# A minibinder on the surface of psyllid odorant binding protein 7

The surface this binder covered on odorant binding protein 7, from Psyllidae, was largely helical, with leucines and phenylalanines set among polar and charged side chains. Against it lay a 65-residue minibinder made of two helices and a serine-rich loop.

Target sequence: MTKYHRTVCLLSIAVAILTLEIKGQTTIAPQKPTTPKLSVAQNLNKAAMECQSRLGVNQAFMSLLSTKNIPTNEKMRCFLLCVYETLGLVKDNKFIGSNARLMAARRFAEPELSKANQLIDVCEKSIVVPSNSTEFCALGRLVRKCFKEEGEKIDFFPRA

Starting binder: MLSRKELRRIIREELEASEDDVVRQALFGSSSSSSGGSITFSEYQELMQLLAELEALDAADEAAQ

Folding the sequences together gives this model.
Amino acid sequence: MTKYHRTVCLLSIAVAILTLEIKGQTTIAPQKPTTPKLSVAQNLNKAAMECQSRLGVNQAFMSLLSTKNIPTNEKMRCFLLCVYETLGLVKDNKFIGSNARLMAARRFAEPELSKANQLIDVCEKSIVVPSNSTEFCALGRLVRKCFKEEGEKIDFFPRA
Amino acid sequence: MLSRKELRRIIREELEASEDDVVRQALFGSSSSSSGGSITFSEYQELMQLLAELEALDAADEAAQ
């Protein structure tokens, strides 16, 4: 039995429950402040939402976080760069391997952590923005490209 | 019929079970389209938003008691 059908069912049921509750409550409740200790996935979601808002891009840009696509235009590059910068993976136009290793250690256990660290080791050495580059938000492309290509080489991604 | 507290618990369990795949997909650019136990980052976001809404409703009910 797959969890995918369960997820779709949960979304449908939850929407119905929320619509029923509106009758007895205010129509819009303020969102509760986030707690200070967020998981890697929660921080990623927060960063994606902040970057979507800041760049004024639509929900289709979130698909960059749901697919293996390497960004092909400036807005897509800048969206991914914003996410990477917000998470601390990029700073001052450089990939920050030490922060990437800390993030991997917080999320993955062996054997996945060793694969993640191999990926980060390669990409820390290979990701360079040339000093004469005119490509705006180049690291958004370069980090995604390196992660995707090197991750495929070492079978880092889930198989089935 | 599911209570809001039971639905919140189920959603948290799904979010926790999906975190490895979501992080790989979103940060490292994997496609996980063939996995039967994986959700996309977009689905993860929807569940997070839904959980926040359910938490707000429960907090409002608790304050009203």
């Amino acid at each position: 039995m797959t969890k995918y059908h369960r997820t779709v069912c949960l979304l449908s049921i939850a929407v119905a429950i929320l619509t029923l509750e509106i009758k007895g409550q205010t129509t819009i409740a303020p969102q509760k402040p986030t707690t200070p200790k967020l998981s890697v996935a929660q921080n990623l979601n927060k960063a994606a939402m902040e970057c979507q808002s800041r760049l004024g891009v639509n929900q289709a840009f979130m698909s960059l976080l749901s697919t293996k696509n390497i960004p092909t235009n400036e807005k897509m590059r800048c969206f991914l760069l914003c996410v990477y910068e917000t998470l601390g993976l990029v700073k001052d136009n450089k990939f920050i391997g030490s922060n990437a290793r800390l993030m991997a250690a917080r999320r993955f256990a062996e054997p996945e952590l060793s694969k993640a660290n191999q990926l980060i080791d390669v990409c820390e050495k290979s990701i360079v923005v040339p000093s004469n580059s005119t490509e705006f938000c180049a690291l958004g492309r370069l980090v995604r490209k390196c992660f995707k290509e090197e991750g495929e080489k070492i079978d880092f991604f889930p198989r089935a | 019929m599911l209570s809001r507290k039971e639905l919140r618990r189920i959603i948290r369990e799904e979010l926790e079970a999906s975190e490895d795949d979501v992080v790989r997909q979103a940060l490292f650019g994997s496609s996980s389209s063939s996995s039967g136990g994986s959700i996309t980052f977009s689905e993860y976001q929807e569940l997070m938003q839904l959980l926040a809404e359910l938490e707000a409703l429960d907090a409002a009910d608790e304050a009203a008691q």

All structures and binding effects here were computed, and only experiments could confirm them. Each design added binder mutations to the running best, initially the starting sequence.

## Polar contacts and the first helix

The first design combined E14K, E19T and Q45R. E14 had formed a salt bridge with target R6, E19 another with target R107, and Q45 a hydrogen bond with target N45. The result was a poorer predicted binder, with no reliable pose. Removing acidic partners from the target's arginines may have hurt, though no mutation was isolated.

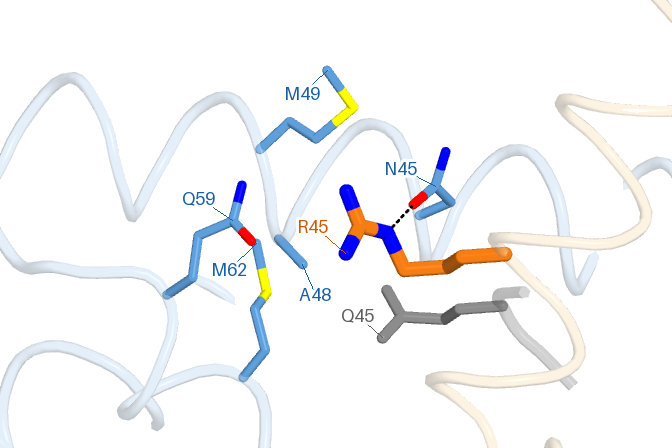
Q45R near target N45, Q59 and M62, with the old side chain in gray, the new one in orange and target residues in blue. Here and below, any dashes link polar atoms that lie close in one sampled model; only those that persist from model to model count as bonds in the text.

S38A changed a loop serine that had no consistent contact with the target. Predicted binding stayed about the same. The alanine found no partner either, suggesting that the hydroxyl mattered little.

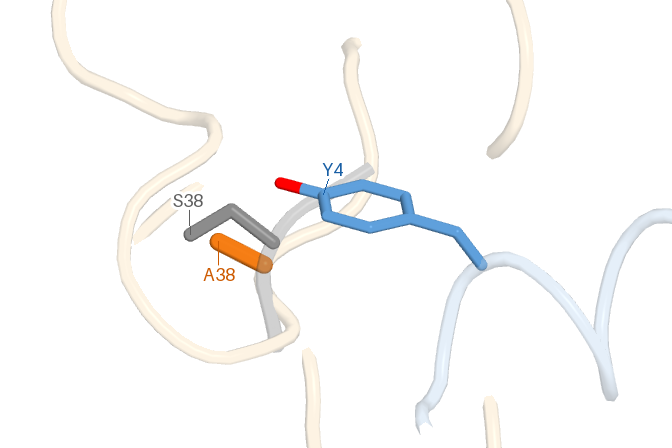
S38A with target Y4.

V23P replaced a first-helix valine nestled against target V40, A41, R107 and F108. It was computed to be unfavorable, and the binder could not be placed with confidence. Proline lacks the backbone NH that a helix needs, so it probably distorted this closely packed segment.

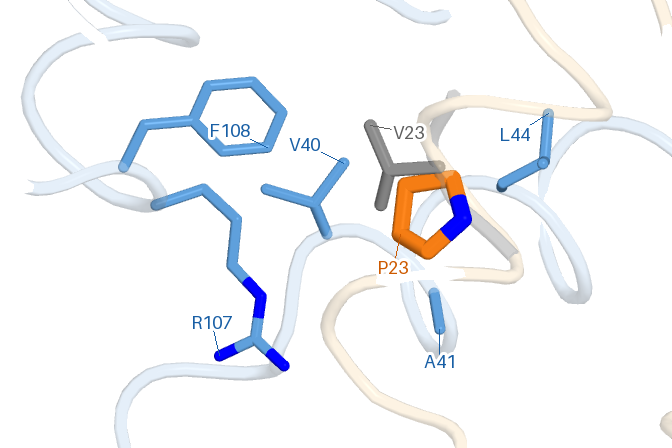
V23P among target V40, A41, R107 and F108.

Nearby, D20S removed an aspartate that had paired with target R107 and leaned on target F108. This was predicted to boost binding and became the running best. Serine gave up the salt bridge but stayed against F108. Meanwhile, binder L27 gained a backbone hydrogen bond to target Y84, F28 reached target M103, and S32 bonded to the backbone of target P158. A small, neutral residue may have let this stretch settle more closely.

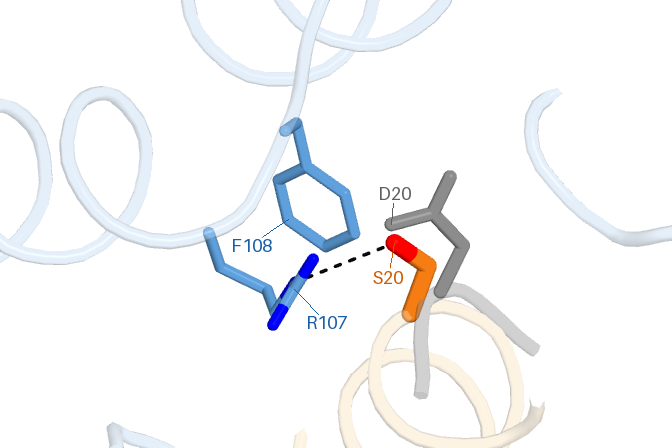
D20S beside target R107 and F108.

## The hydrophobic patches

V22M, F28W and L57P came together. V22 had grazed target L44, F28 had sat among target M103, F108, L119, F147, F156 and F157, and L57 had rested on target E21. The design was a far poorer predicted binder and lacked a dependable pose. Tryptophan might have overfilled the pocket, but the longer methionine or the proline in the second helix could also have been responsible.

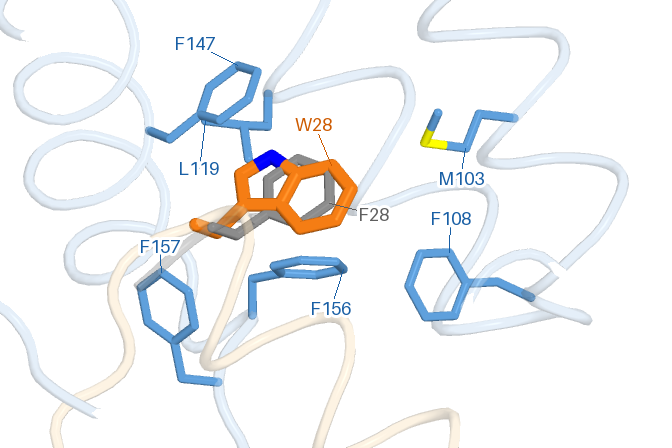
F28W among target M103, L119, F147, F156 and F157.

The next design carried S32E, F41K, S42I and Q45E. F41 had covered target L44, N45, A48, L65 and S66, while S32, S42 and Q45 had hydrogen-bonded to target P158, S66 and N45, respectively. The set was predicted to diminish binding sharply, and no convincing complex emerged. Burying lysine's charge in a mostly oily patch was one plausible cost among several.

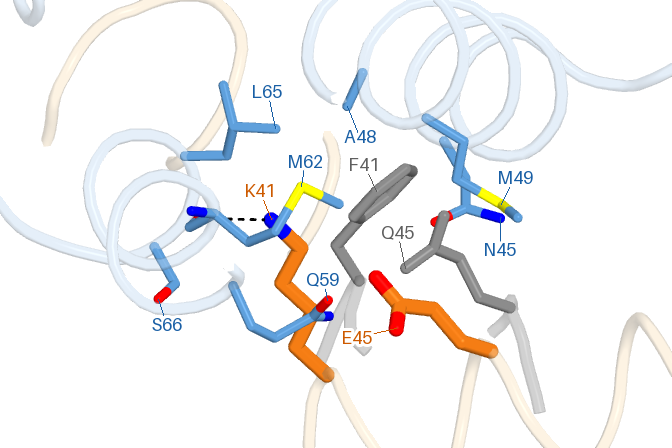
F41K and Q45E near target N45, A48, M62, L65 and S66.

A26G trimmed a first-helix alanine that touched target L44 and L65 and hydrogen-bonded through its backbone to target R144. The mutation was computed to be favorable and was carried forward. Glycine kept the R144 bond but lost the leucine contacts, and binder S32 let go of target P158. These losses did not explain the gain, although glycine may have eased a tight backbone turn near the helix end.

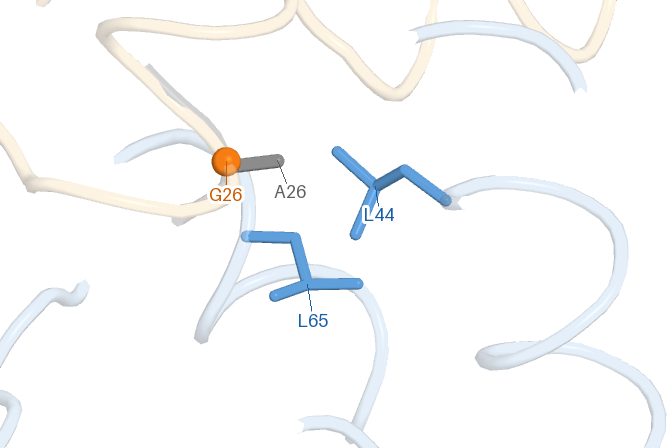
A26G next to target L44 and L65.

## The loop and its neighbors

G36P stiffened the loop at a glycine that had only brushed target Y4 and A160. It was neither a better nor a poorer predicted binder, so the running best stood. Proline still skimmed A160, while binder S42 lost its hydrogen bonds to target S66. The loop apparently tolerated rigidity here.

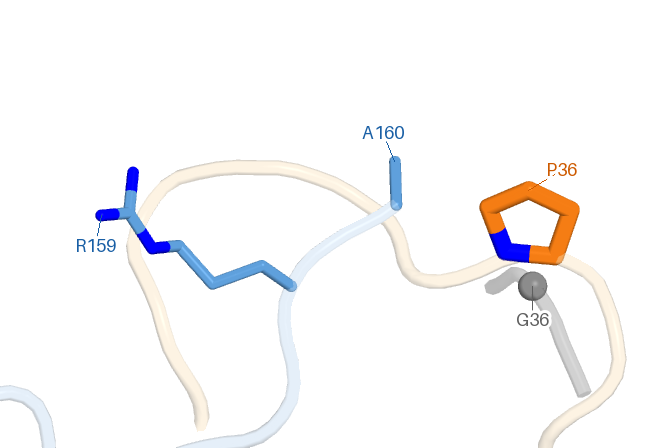
G36P near target R159 and A160.

G26H, S30A, E46I and L54H were tried as a group. G26 had held the backbone bond to target R144, S30 had lain lightly against target N69, K148, E152 and F157, and E46 and L54 had touched target L11 and L18, respectively. Together they were computed to be strongly unfavorable, leaving the pose uncertain. Histidine may have been too bulky for position 26, though the other mutations could have contributed.

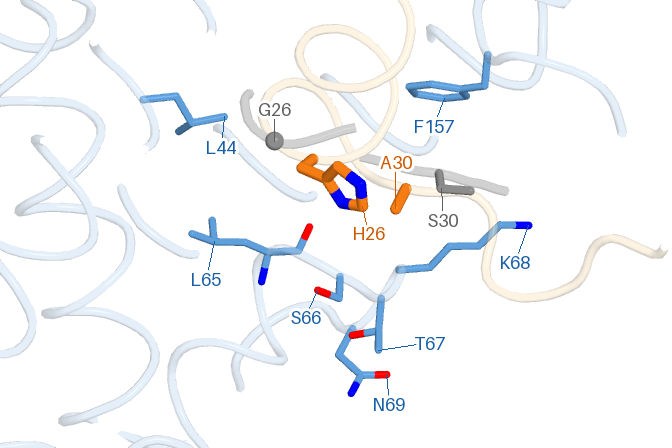
G26H and S30A near target L44, L65, N69 and F157.

S31E altered a loop serine lying against target E152. This was predicted to diminish binding greatly. The glutamate left E152 and made only glancing contact with target K68. Binder G26 gained a backbone bond with target L65, while S42 lost its backbone bond to target S66. In this version of the loop, the new charge may have been repelled by E152 without finding a firm partner.

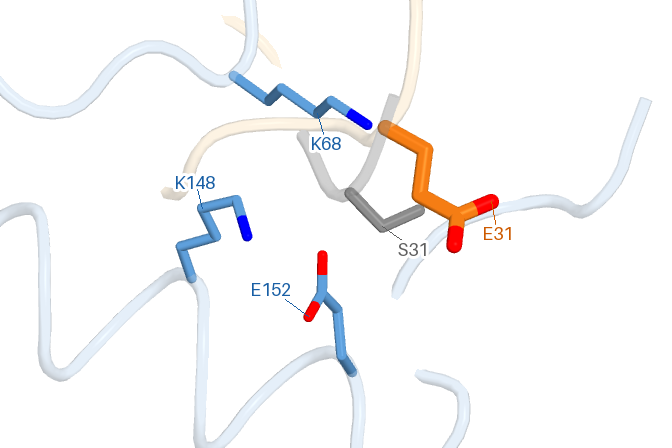
S31E with target K68, K148 and E152.

## Along both helices

V22Y put a large ring in place of a first-helix valine that had just grazed target A41 and L44. It made a much poorer predicted binder, for which no trustworthy pose was found. Light contact apparently did not mean spare room, and the earlier design containing V22M was also consistent with crowding here.

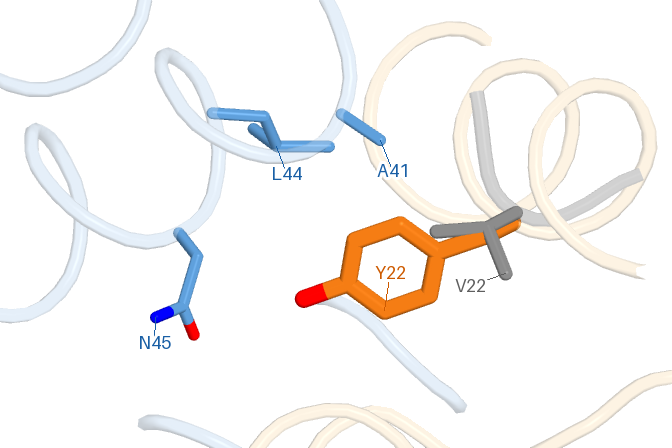
V22Y beside target A41, L44 and N45.

E19T returned, now with E43K and E53P. E19 had bonded to target S39 and R107, while E43 and E53 had rested on target T7 and L18, respectively. The combination was computed to be highly unfavorable and gave no clear binding arrangement. Both designs containing E19T lost ground, hinting that its salt bridge mattered, but the proline could have disrupted the second helix regardless.

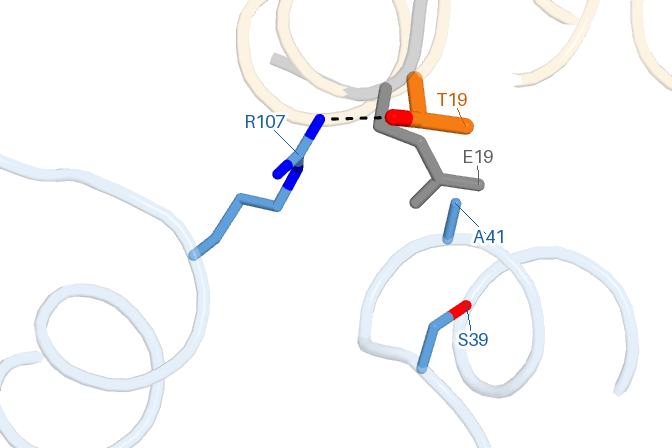
E19T near target S39, A41 and R107.

A56E added a charge to the second helix, where alanine had made no lasting target contact. The computed effect was roughly neutral, and it was not kept. Glutamate likewise stayed clear of the target, probably facing solvent. Elsewhere, binder R4 and L7 lost contacts with target E21 and A14 at no evident cost.

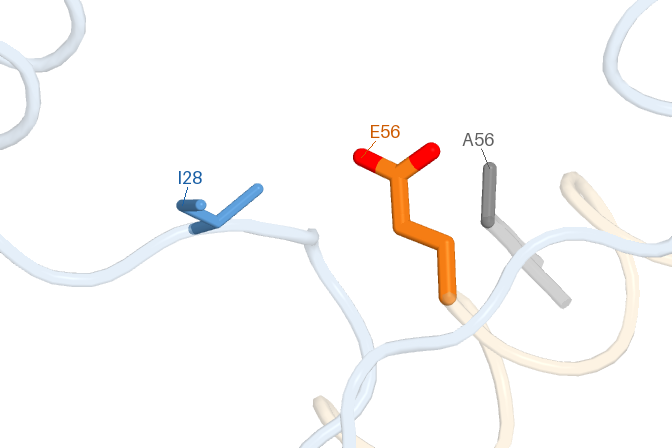
A56E with target I28.

G26A, L27V, F41V and A56V followed. G26 had bonded to target R144, L27 had packed against target L44 and M103, F41 had covered the patch around target L44 and L65, and A56 had been free. The design was predicted to diminish binding substantially. A26 regained its leucine contacts, V27 added target F147 and V56 met target Q31, but V41 no longer reached target L44, N45 or A48. Shrinking that aromatic anchor and undoing the helpful glycine mutation were both likely costs.

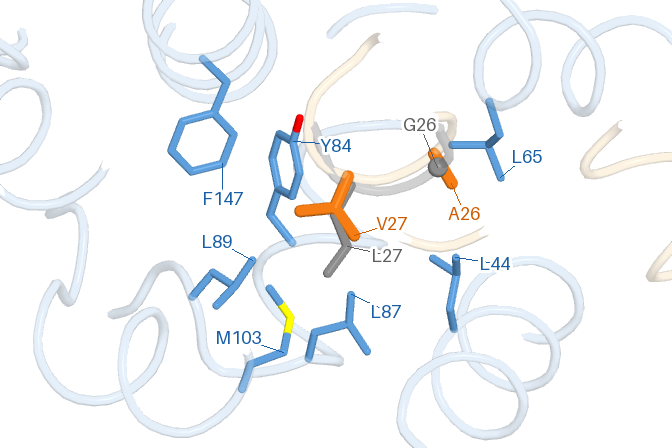
L27V and G26A among target L44, L65, Y84, M103 and F147.

## Around target S66

Another design joined E14V, S31E, S32P and G36P. E14 had bonded to target R6 and T7, S31 had touched target E152, S32 had no stable partner, and G36 had skimmed target Y4 and A160. This was a better predicted binder and became the running best.

The pose shifted, and E31 now formed a salt bridge with target K68. P32 brushed target S66, V14 and P36 had no regular contacts, and binder Q25 and G26 gained backbone bonds to target R144 and L65, respectively. Binder L7, I10 and I39 lost contacts near the target's N-terminus. Since S31E alone had been very unfavorable, its companions presumably changed its setting, perhaps with the prolines steering it toward the lysine.

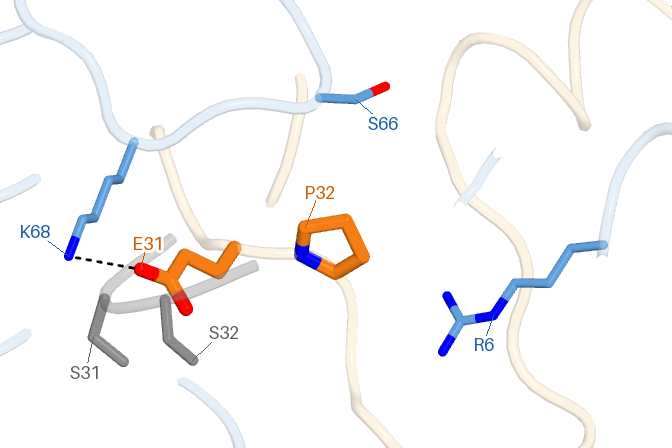
S31E and S32P with target R6, S66 and K68, the old binder laid onto the new pose.

S35E, S42L and M48Q spanned the loop and second helix. S35 had no persistent contact, S42 by now only grazed target M62, S63 and S66, and M48 lightly touched target Q42 and N45. The trio was predicted to boost binding and was kept. The pose moved again, L42 packed against target M62, and binder Q45 added a hydrogen bond to target Q59. E35 stayed free and Q48 remained peripheral. Leucine against methionine offered a plausible hydrophobic gain, though it was never tested alone.

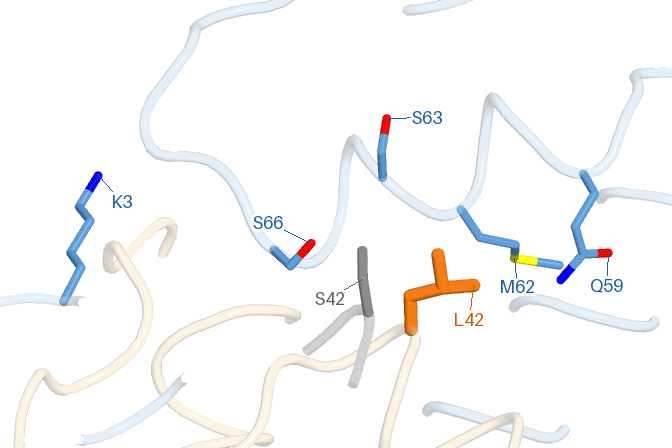
S42L near target Q59, M62, S63 and S66.

## The whole interface

That design was the overall best, a far better predicted binder than the start, with a confidently modelled interface. It carried E14V, D20S, A26G, S31E, S32P, S35E, G36P, S42L and M48Q.

Final binder: MLSRKELRRIIREVLEASESDVVRQGLFGSEPSSEPGSITFLEYQELQQLLAELEALDAADEAAQ

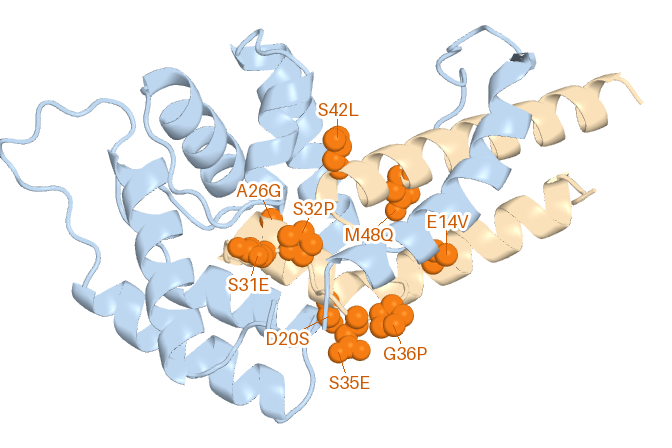
The final complex, with the target in pale blue, the binder in pale orange and side chains that differ from the start as orange spheres.

The predictions favored hydrophobic anchors: binder V23 against target V40, A41 and F108, L27 against target M103, F28 in the target's phenylalanine-rich pocket, and F41 over target L44 and L65, with L42 on target M62. Between them, they preferred small residues, namely serine at 20, valine rather than tyrosine at 22, and glycine at 26, where the backbone bonded to target L65 and R144.

The best model's polar contacts paired binder E19 with target S39 and R107, S20 with target R107, and Q45 with target N45 and Q59. Glutamate at 31 suited target K68 only when accompanied by other mutations, including the loop prolines.

The predictions argued against proline at 23, a large ring at 22 and S31E alone. Less certainly, because the evidence came from combinations, they discouraged prolines in the second helix, bulk at 26, loss of E19, and replacement of F28 or F41.